The target, a DUF3037 family protein from Actinomycetes: MSTLAYQYVVLRAVPRIEREEFVNIAVVLHCKESNYLALRSGPWRERVLALDPAADTGAIARSLEGVAQVCAPPDGHFASEMTTSERFGWLAAPRSVVVQPGPAHGGTTADPVAQLTALCSEYVDVPRDS

The starting minibinder: SKKALKKLIKLLKKVIKKIIKFLKQLASGKASKEEQEKSLNEVADAINEIEEALMKGKFDPKASQKILQSVVKIFHFLVKLFKEANQ

The two are predicted to dock like this:
């Protein structure tokens, strides 16, 4: 009854194209029924720089800011007239080579906000010793 | 706007120029793996500039998405060529 279908992509920073290495930096989750589309990022800067000390973390940060604006566009933004489904489609499609979306996944949840937090913790956050 | 369109055209020309440079390096057989890597990453940087310009320029979202999907598809093909040349 309170179970909502959702879809998500994990966003990846790709600092060295030729090495096929990436760092998960954020999750974007869409739930059509609740009209929910949001981005959650975690600590990525140090991991990206460990992989490539010359990485342009400014470009990565600007790309994430652009994603956040597509999730919640201000008035006059190119995405402001798009539905959340259309905006998720934009974010999940190939559009950048520096910050790339991974495959789309789906599931059901009672709480899309909590689900996004949980997914970001699982994919993006650095595991603590336990 | 005409200013945003002129900038987009300039950036598209830049991507094409960087792609041609990379392909010439592969075809010559004389460029090192490191030189090829540098040129490939320059293409990636140019594509990132196009994405930023499209998002700021208030272009039609569907047209912008088609442009970006096209250049990203080309880029992934270039990566495939790079890997084949250096296998």
């Amino acid at each position: 009854m309170s179970t909502l279908a959702y879809q998500y992509v994990v966003l990846r920073a790709v600092p060295r194209i030729e090495r096929e290495e990436f760092v998960n930096i954020a999750v974007v989750l869409h739930c059509k029924e609740s009209n929910y589309l949001a981005l959650r990022s975690g600590p990525w800067r140090e991991r990206v720089l460990a992989l490539d000390p010359a990485a342009d973390t400014g470009a990565i940060a600007r790309s994430l800011e652009g994603v956040a604006q597509v999730c919640a566009p201000p008035d006059g933004h190119f995405a402001s007239e798009m539905t959340t489904s259309e905006r998720f489609g934009w974010l999940a499609a190939p559009r950048s080579v520096v910050v790339q979306p991974g495959p789309a996944h789906g599931g059901t949840t009672a709480d899309p906000v909590a689900q996004l937090t949980a997914l970001c913790s699982e994919y993006v956050d650095v595991p603590r010793d336990s | 706007s005409k200013k945003a369109l002129k900038k987009l055209i300039k950036l598209l020309k830049k991507v094409i120029k960087k792609i041609i440079k990379f392909l010439k390096q592969l075809a010559s057989g004389k460029a090192s793996k490191e030189e090829q890597e540098k040129s490939l990453n320059e293409v990636a940087d140019a594509i990132n500039e196009i994405e930023e310009a499209l998002m700021k320029g208030k272009f039609d979202p569907k047209a912008s998405q088609k442009i970006l999907q096209s250049v990203v598809k080309i880029f992934h093909f270039l990566v495939k060529l790079f890997k084949e040349a250096n296998q």

The site consisted largely of target loops, spanning Val14 to Glu20, Gly76 to Met82 and Ala93 to Val98, with helical residues such as Arg62 and Trp90 alongside. The binder met it with its second and third helices. Every structure and binding effect described here was computed rather than measured. Each mutant was compared with the parent, meaning the best design up to that point.

N48Q versus the starting design gave stronger predicted binding. In the binder's second helix, Asn48 had rested against target Val98. Gln48 instead packed on Ala59 and hydrogen-bonded to its backbone, probably because the extra methylene gave the amide more reach. This mutant became the parent.

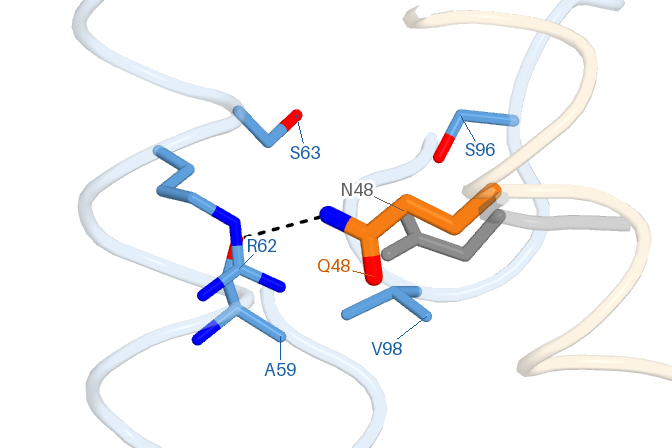
N48Q near target Ala59, Ser63 and Val98, with the old side chain gray, the new one orange and target residues blue. In every panel, a dashed line is a polar contact in that particular model; the description keeps to bonds found in a majority of the models.

What Q65Y/Q69W did to predicted binding was reduce it sharply, and the parent was kept. In the third helix, Gln65 had hydrogen-bonded to the backbone of target Gly89 and lain against Trp90, while Gln69 only grazed Ala93 and Pro94. The mutant could not be placed reliably. The rings may have been too bulky for this stretch.

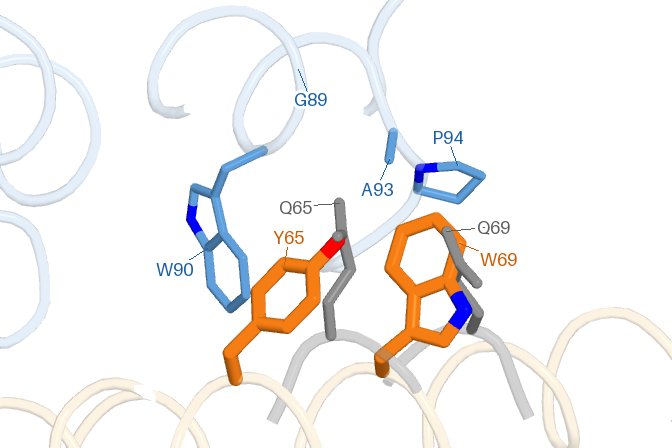
Q65Y/Q69W beside target Gly89, Trp90, Ala93 and Pro94.

For A44L/L68E/K83M, predicted binding was far weaker than the parent's, and no dependable binding mode emerged. Binder Ala44 had brushed target Ile17 and Val97, Leu68 had packed on Trp90 and Arg95, and Lys83 had formed a salt bridge with Glu20. Putting a charge at a packing position and removing an ion pair could both have been costly.

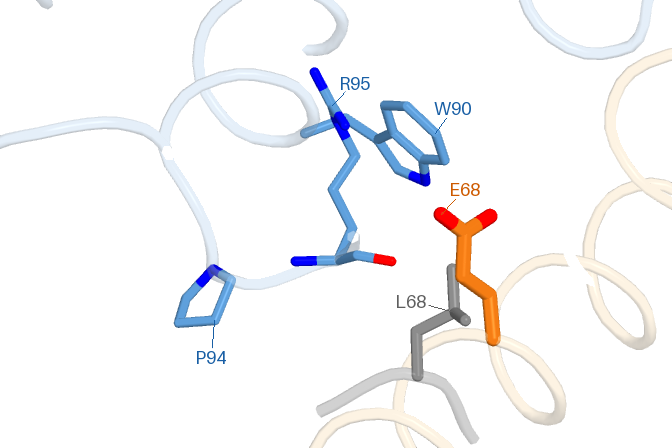
L68E with target Trp90, Pro94 and Arg95.

Owing to N41F/E51V/M55Y, the modelled complex weakened greatly, leaving its arrangement uncertain. Along the second helix, Asn41 had lightly touched the target's Ile17 loop, Glu51 had paired with Arg95, and Met55 had packed on Gly66 and Phe78. Valine could not keep that salt bridge, and rigid rings may have fitted poorly, but the effects could not be separated.

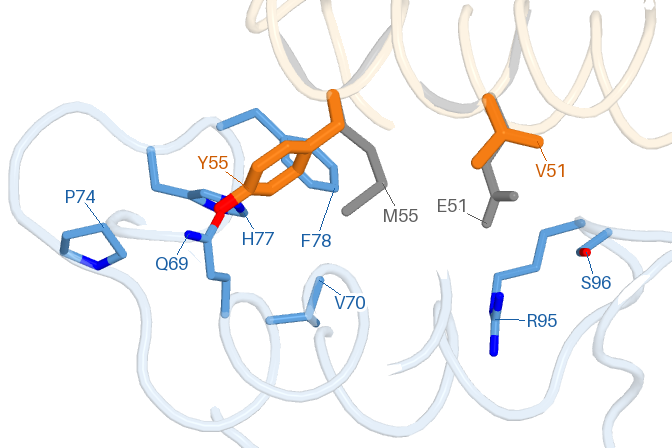
M55Y and E51V laid onto the earlier design's pose, near target Val70, Phe78 and Arg95.

In this binder, M55S/V72M cut predicted binding severely, again without a trustworthy placement. Serine was probably too short to replace Met55 against target Gly66 and Phe78. In the third helix, Val72 had nestled against the target loop from Pro94 to Val97, where a long methionine may have lacked room.

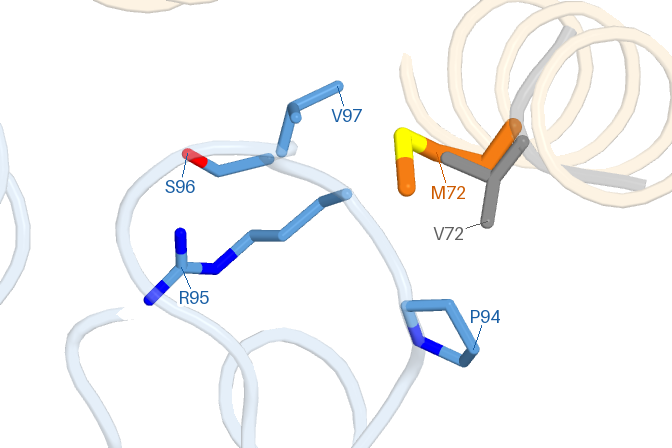
V72M beside target Pro94, Arg95, Ser96 and Val97.

G57S versus the parent gave stronger predicted binding and was carried forward. Gly57, in the loop between the binder's second and third helices, had made no lasting target contact, and Ser57 merely skimmed Phe78. So faint a contact did not explain the gain.

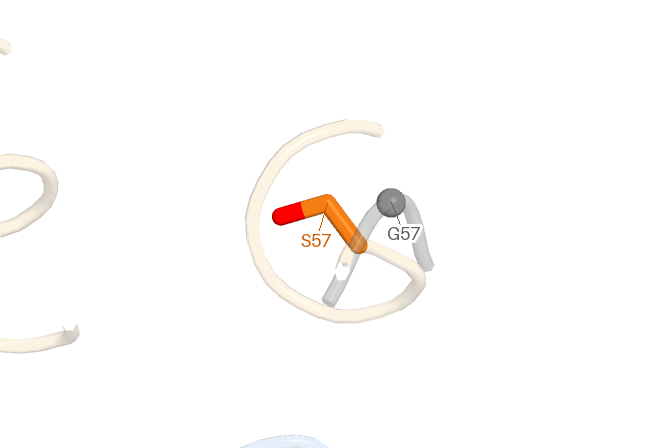
G57S, with no target residue close enough to be drawn.

What N41H/L54F/F75V did to predicted binding was improve it, and all three substitutions entered the parent. Asn41 had by then only grazed target Glu18, whereas His41 hydrogen-bonded to it and packed on Arg16, a plausible use of a ring that is also polar. Phe54, like the leucine before it, hardly touched Phe78. Val75 kept the old phenylalanine's contact with Val97 but gave up Ile17, which binder Leu40 now packed against. No substitution could be credited alone.

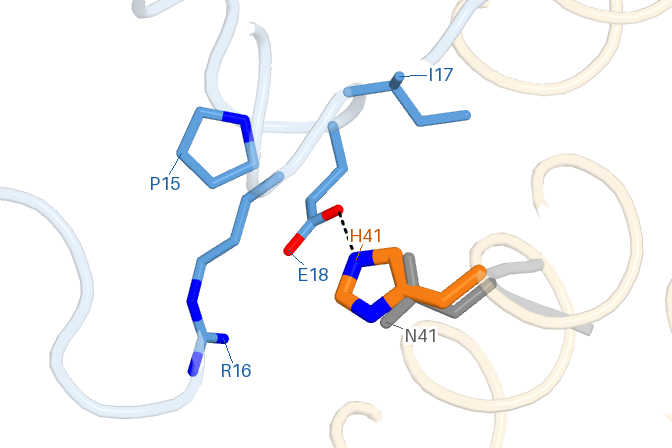
N41H beside target Pro15, Arg16, Ile17 and Glu18.

For L40I/Q65F, predicted binding was much weaker than the parent's, so the mutant was dropped. Ile40, branched closer to the backbone, scarcely reached target Ile17, on which Leu40 had packed. Phe65 still lay against Trp90 and Ala93 but could not make glutamine's hydrogen bond to the Gly89 backbone. Either loss might have mattered.

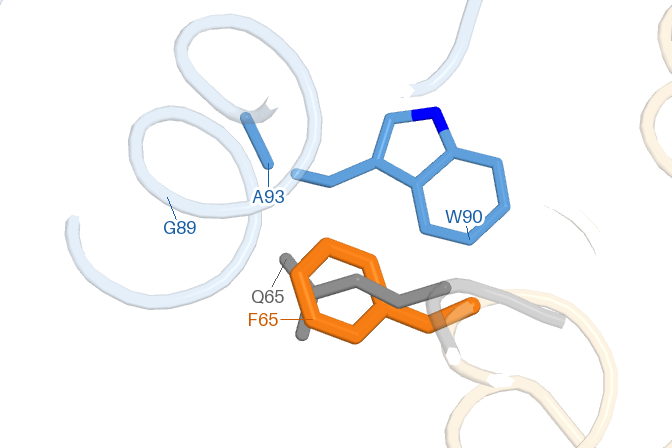
Q65F with target Gly89, Trp90 and Ala93.

Owing to P61L/V79Y/F82N, all in the third helix, the modelled complex weakened greatly and the parent stayed. Leu61 kept proline's packing on target Phe78 and Met82, but the backbone hydrogen bond to Trp90 vanished. Tyr79 extended valine's Ile17 contact to Glu18 and Glu20, hydrogen-bonding to the latter, while Asn82 lost phenylalanine's hold on Glu18. Binder Leu40 also left Ile17. The tyrosine's new contacts evidently did not compensate.

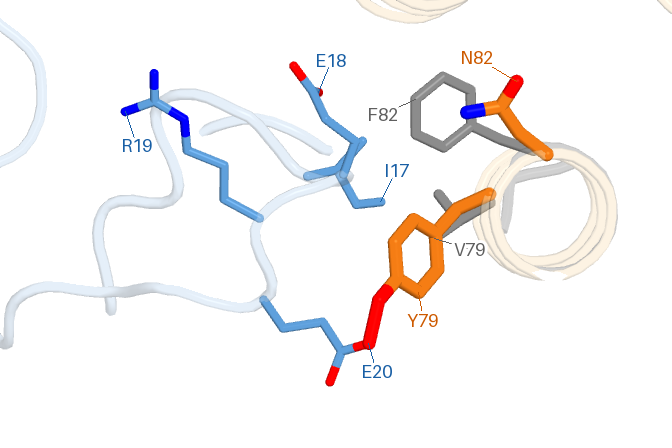
V79Y/F82N near target Ile17, Glu18, Arg19 and Glu20.

In this binder, S1G did not appreciably alter predicted binding and was not adopted. Neither serine nor glycine at the N-terminus made steady contact with the target.

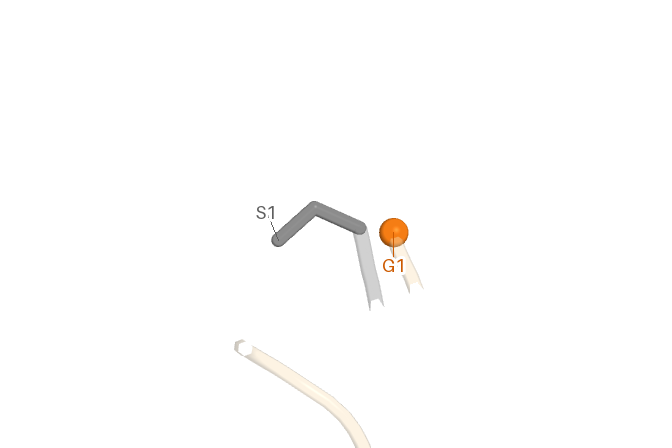
S1G, with no target residue near enough to be shown.

V72T versus the parent gave weaker predicted binding and was set aside. Threonine is close to valine in shape but swaps a methyl for a hydroxyl. Thr72 still packed on target Pro94, Arg95 and Ser96, and gained a hydrogen bond to the Ser96 backbone. However, it lost Val97, as did binder Ala44. Although Ile47 picked up Val97, the new polar contact may not have repaid the lost nonpolar packing.

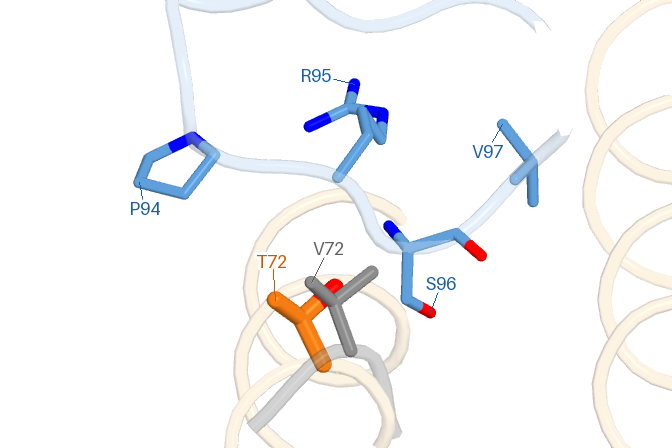
V72T against target Pro94, Arg95, Ser96 and Val97.

What A44R/V72T did to predicted binding was improve it, making this mutant the parent. Thr72 again lacked valine's contact with target Val97. Where Ala44 had packed only on Val97, Arg44 lay along Ile17, Val97 and Val98 and hydrogen-bonded to the Pro15 backbone. Binder Gln48 shifted from Ala59 to Ser63 and Val97. Since V72T alone had been unfavorable, the gain pointed to arginine, whose long stem presumably covered nonpolar surface while its tip satisfied a backbone carbonyl.

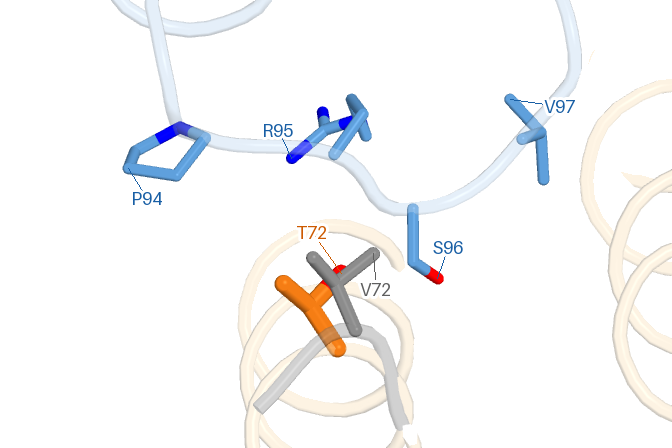
V72T in the A44R/V72T mutant, beside target Pro94, Arg95, Ser96 and Val97.

For L40H, predicted binding was far weaker than the parent's, and leucine was retained. His40 packed on and hydrogen-bonded to target Glu18 but abandoned Ile17, and binder Arg44 lost Ile17 too. This single substitution suggested that nonpolar cover for Ile17 was worth more than another polar partner for Glu18.

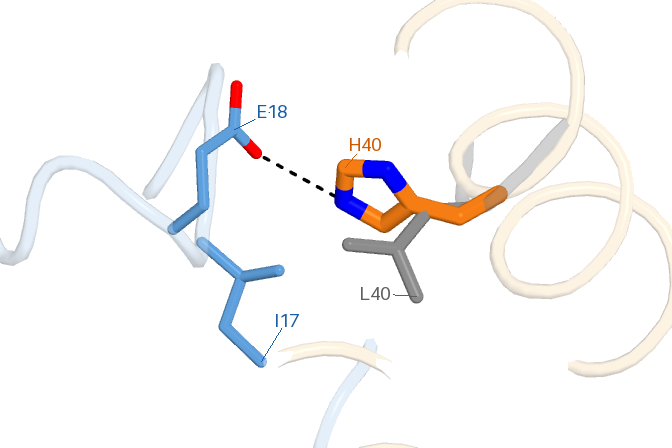
L40H next to target Ile17 and Glu18.

Owing to H41N/R44A/T72V, which restored three starting residues, the modelled complex weakened, and the parent was kept. Asn41 hydrogen-bonded to target Glu18 and the Ile17 backbone but lacked histidine's packing on Arg16 and Glu18. Val72 regained Val97. Ala44 touched Ile17 and Val97 without reaching Val98 or Pro15. The result was consistent with a benefit from Arg44, though it did not isolate one.

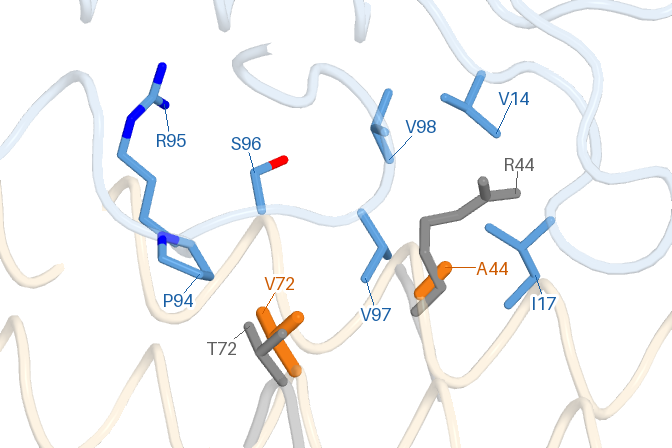
R44A and T72V among target Val14, Ile17 and Pro94 to Val98.

In this binder, F54W/V75A reduced predicted binding and was not taken further. Trp54 in the second helix only brushed target Phe78, as phenylalanine had, so its extra bulk added no evident packing. Val75 had rested on Ser96, whereas Ala75 merely grazed Val97, and neighboring binder Thr72 lost Ser96 as well. Alanine may have been too small to support this loop.

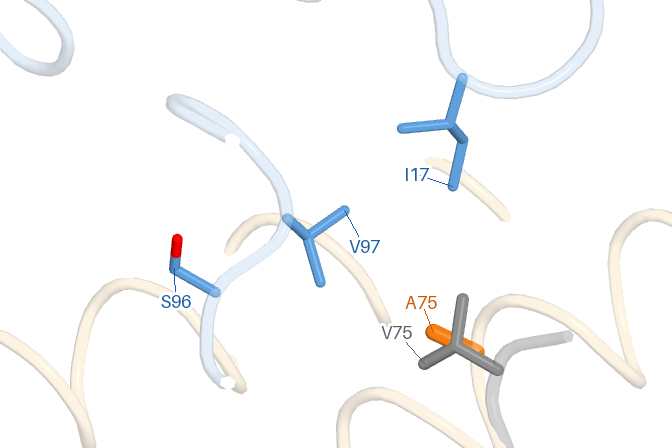
V75A near target Ile17, Ser96 and Val97.

P61E/Q65F versus the parent gave far weaker predicted binding and was discarded. Glu61 kept target Phe78 but lost Met82, bringing a charge to a nonpolar patch where proline had sat. Phe65 packed on Trp90 and Ala93 but forfeited glutamine's hydrogen bonds to the Gly89 backbone and Arg95. Both changes plausibly contributed.

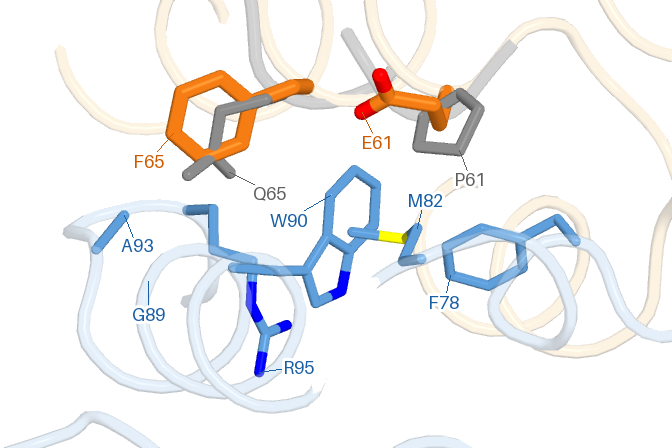
P61E/Q65F with target Phe78, Met82, Gly89, Trp90, Ala93 and Arg95.

What R44F/Q65R/L68I did to predicted binding was reduce it sharply, leaving the parent in place. Phe44 packed only on target Ile17, without arginine's Pro15 hydrogen bond or its reach to Val97 and Val98. Arg65 lost glutamine's hydrogen bonds and only skimmed Gly89, Trp90 and Ala93, perhaps repelled by nearby Arg95. Ile68 preserved leucine's contacts with Trp90 and Arg95, making the other substitutions likelier causes.

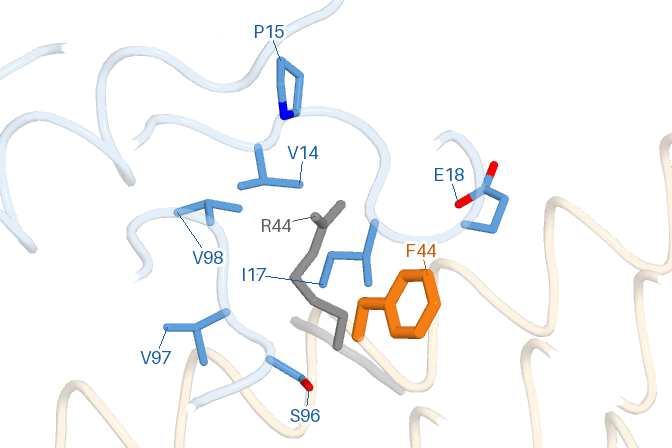
R44F near target Pro15, Ile17, Val97 and Val98.

The best design overall carried N41H/A44R/N48Q/L54F/G57S/V72T/F75V. It was predicted to bind far better than the starting design, with a confidently modelled interface.

Its sequence: SKKALKKLIKLLKKVIKKIIKFLKQLASGKASKEEQEKSLHEVRDAIQEIEEAFMKSKFDPKASQKILQSVTKIVHFLVKLFKEANQ

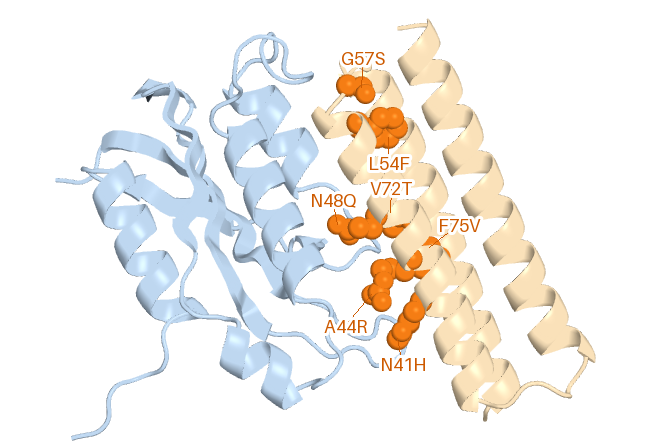
The final complex, with the target pale blue, the binder pale orange and side chains that differ from the start as orange spheres.

The predictions favored a binder that covered the target's Ile17 and Val97 while offering hydrogen bonds to nearby backbone. On the second helix, that meant leucine at 40 against Ile17, a long arginine at 44 lying across both residues and reaching Pro15, and glutamine at 48 reaching toward Ser63 and Val98. These had the clearest support, along with the unexplained serine at 57. His41, Phe54 and Val75 succeeded only as a group, and position 72 suited a compact side chain, with threonine accepted only alongside Arg44.

Around target Phe78, Met82 and Trp90, the favored designs kept nonpolar Met55, Pro61 and Leu68, with Gln65 bonding to the Gly89 backbone. Binder Glu52 and Lys83 supplied salt bridges to target Arg62 and Glu20. The predictions argued most directly against histidine at 40. They also disfavored aromatics or arginine at 65, glutamate at 61 or 68, and alanine at 75, although those were only tested with other substitutions. A new hydrogen bond was generally not enough when it came at the expense of packing on Ile17 or Val97.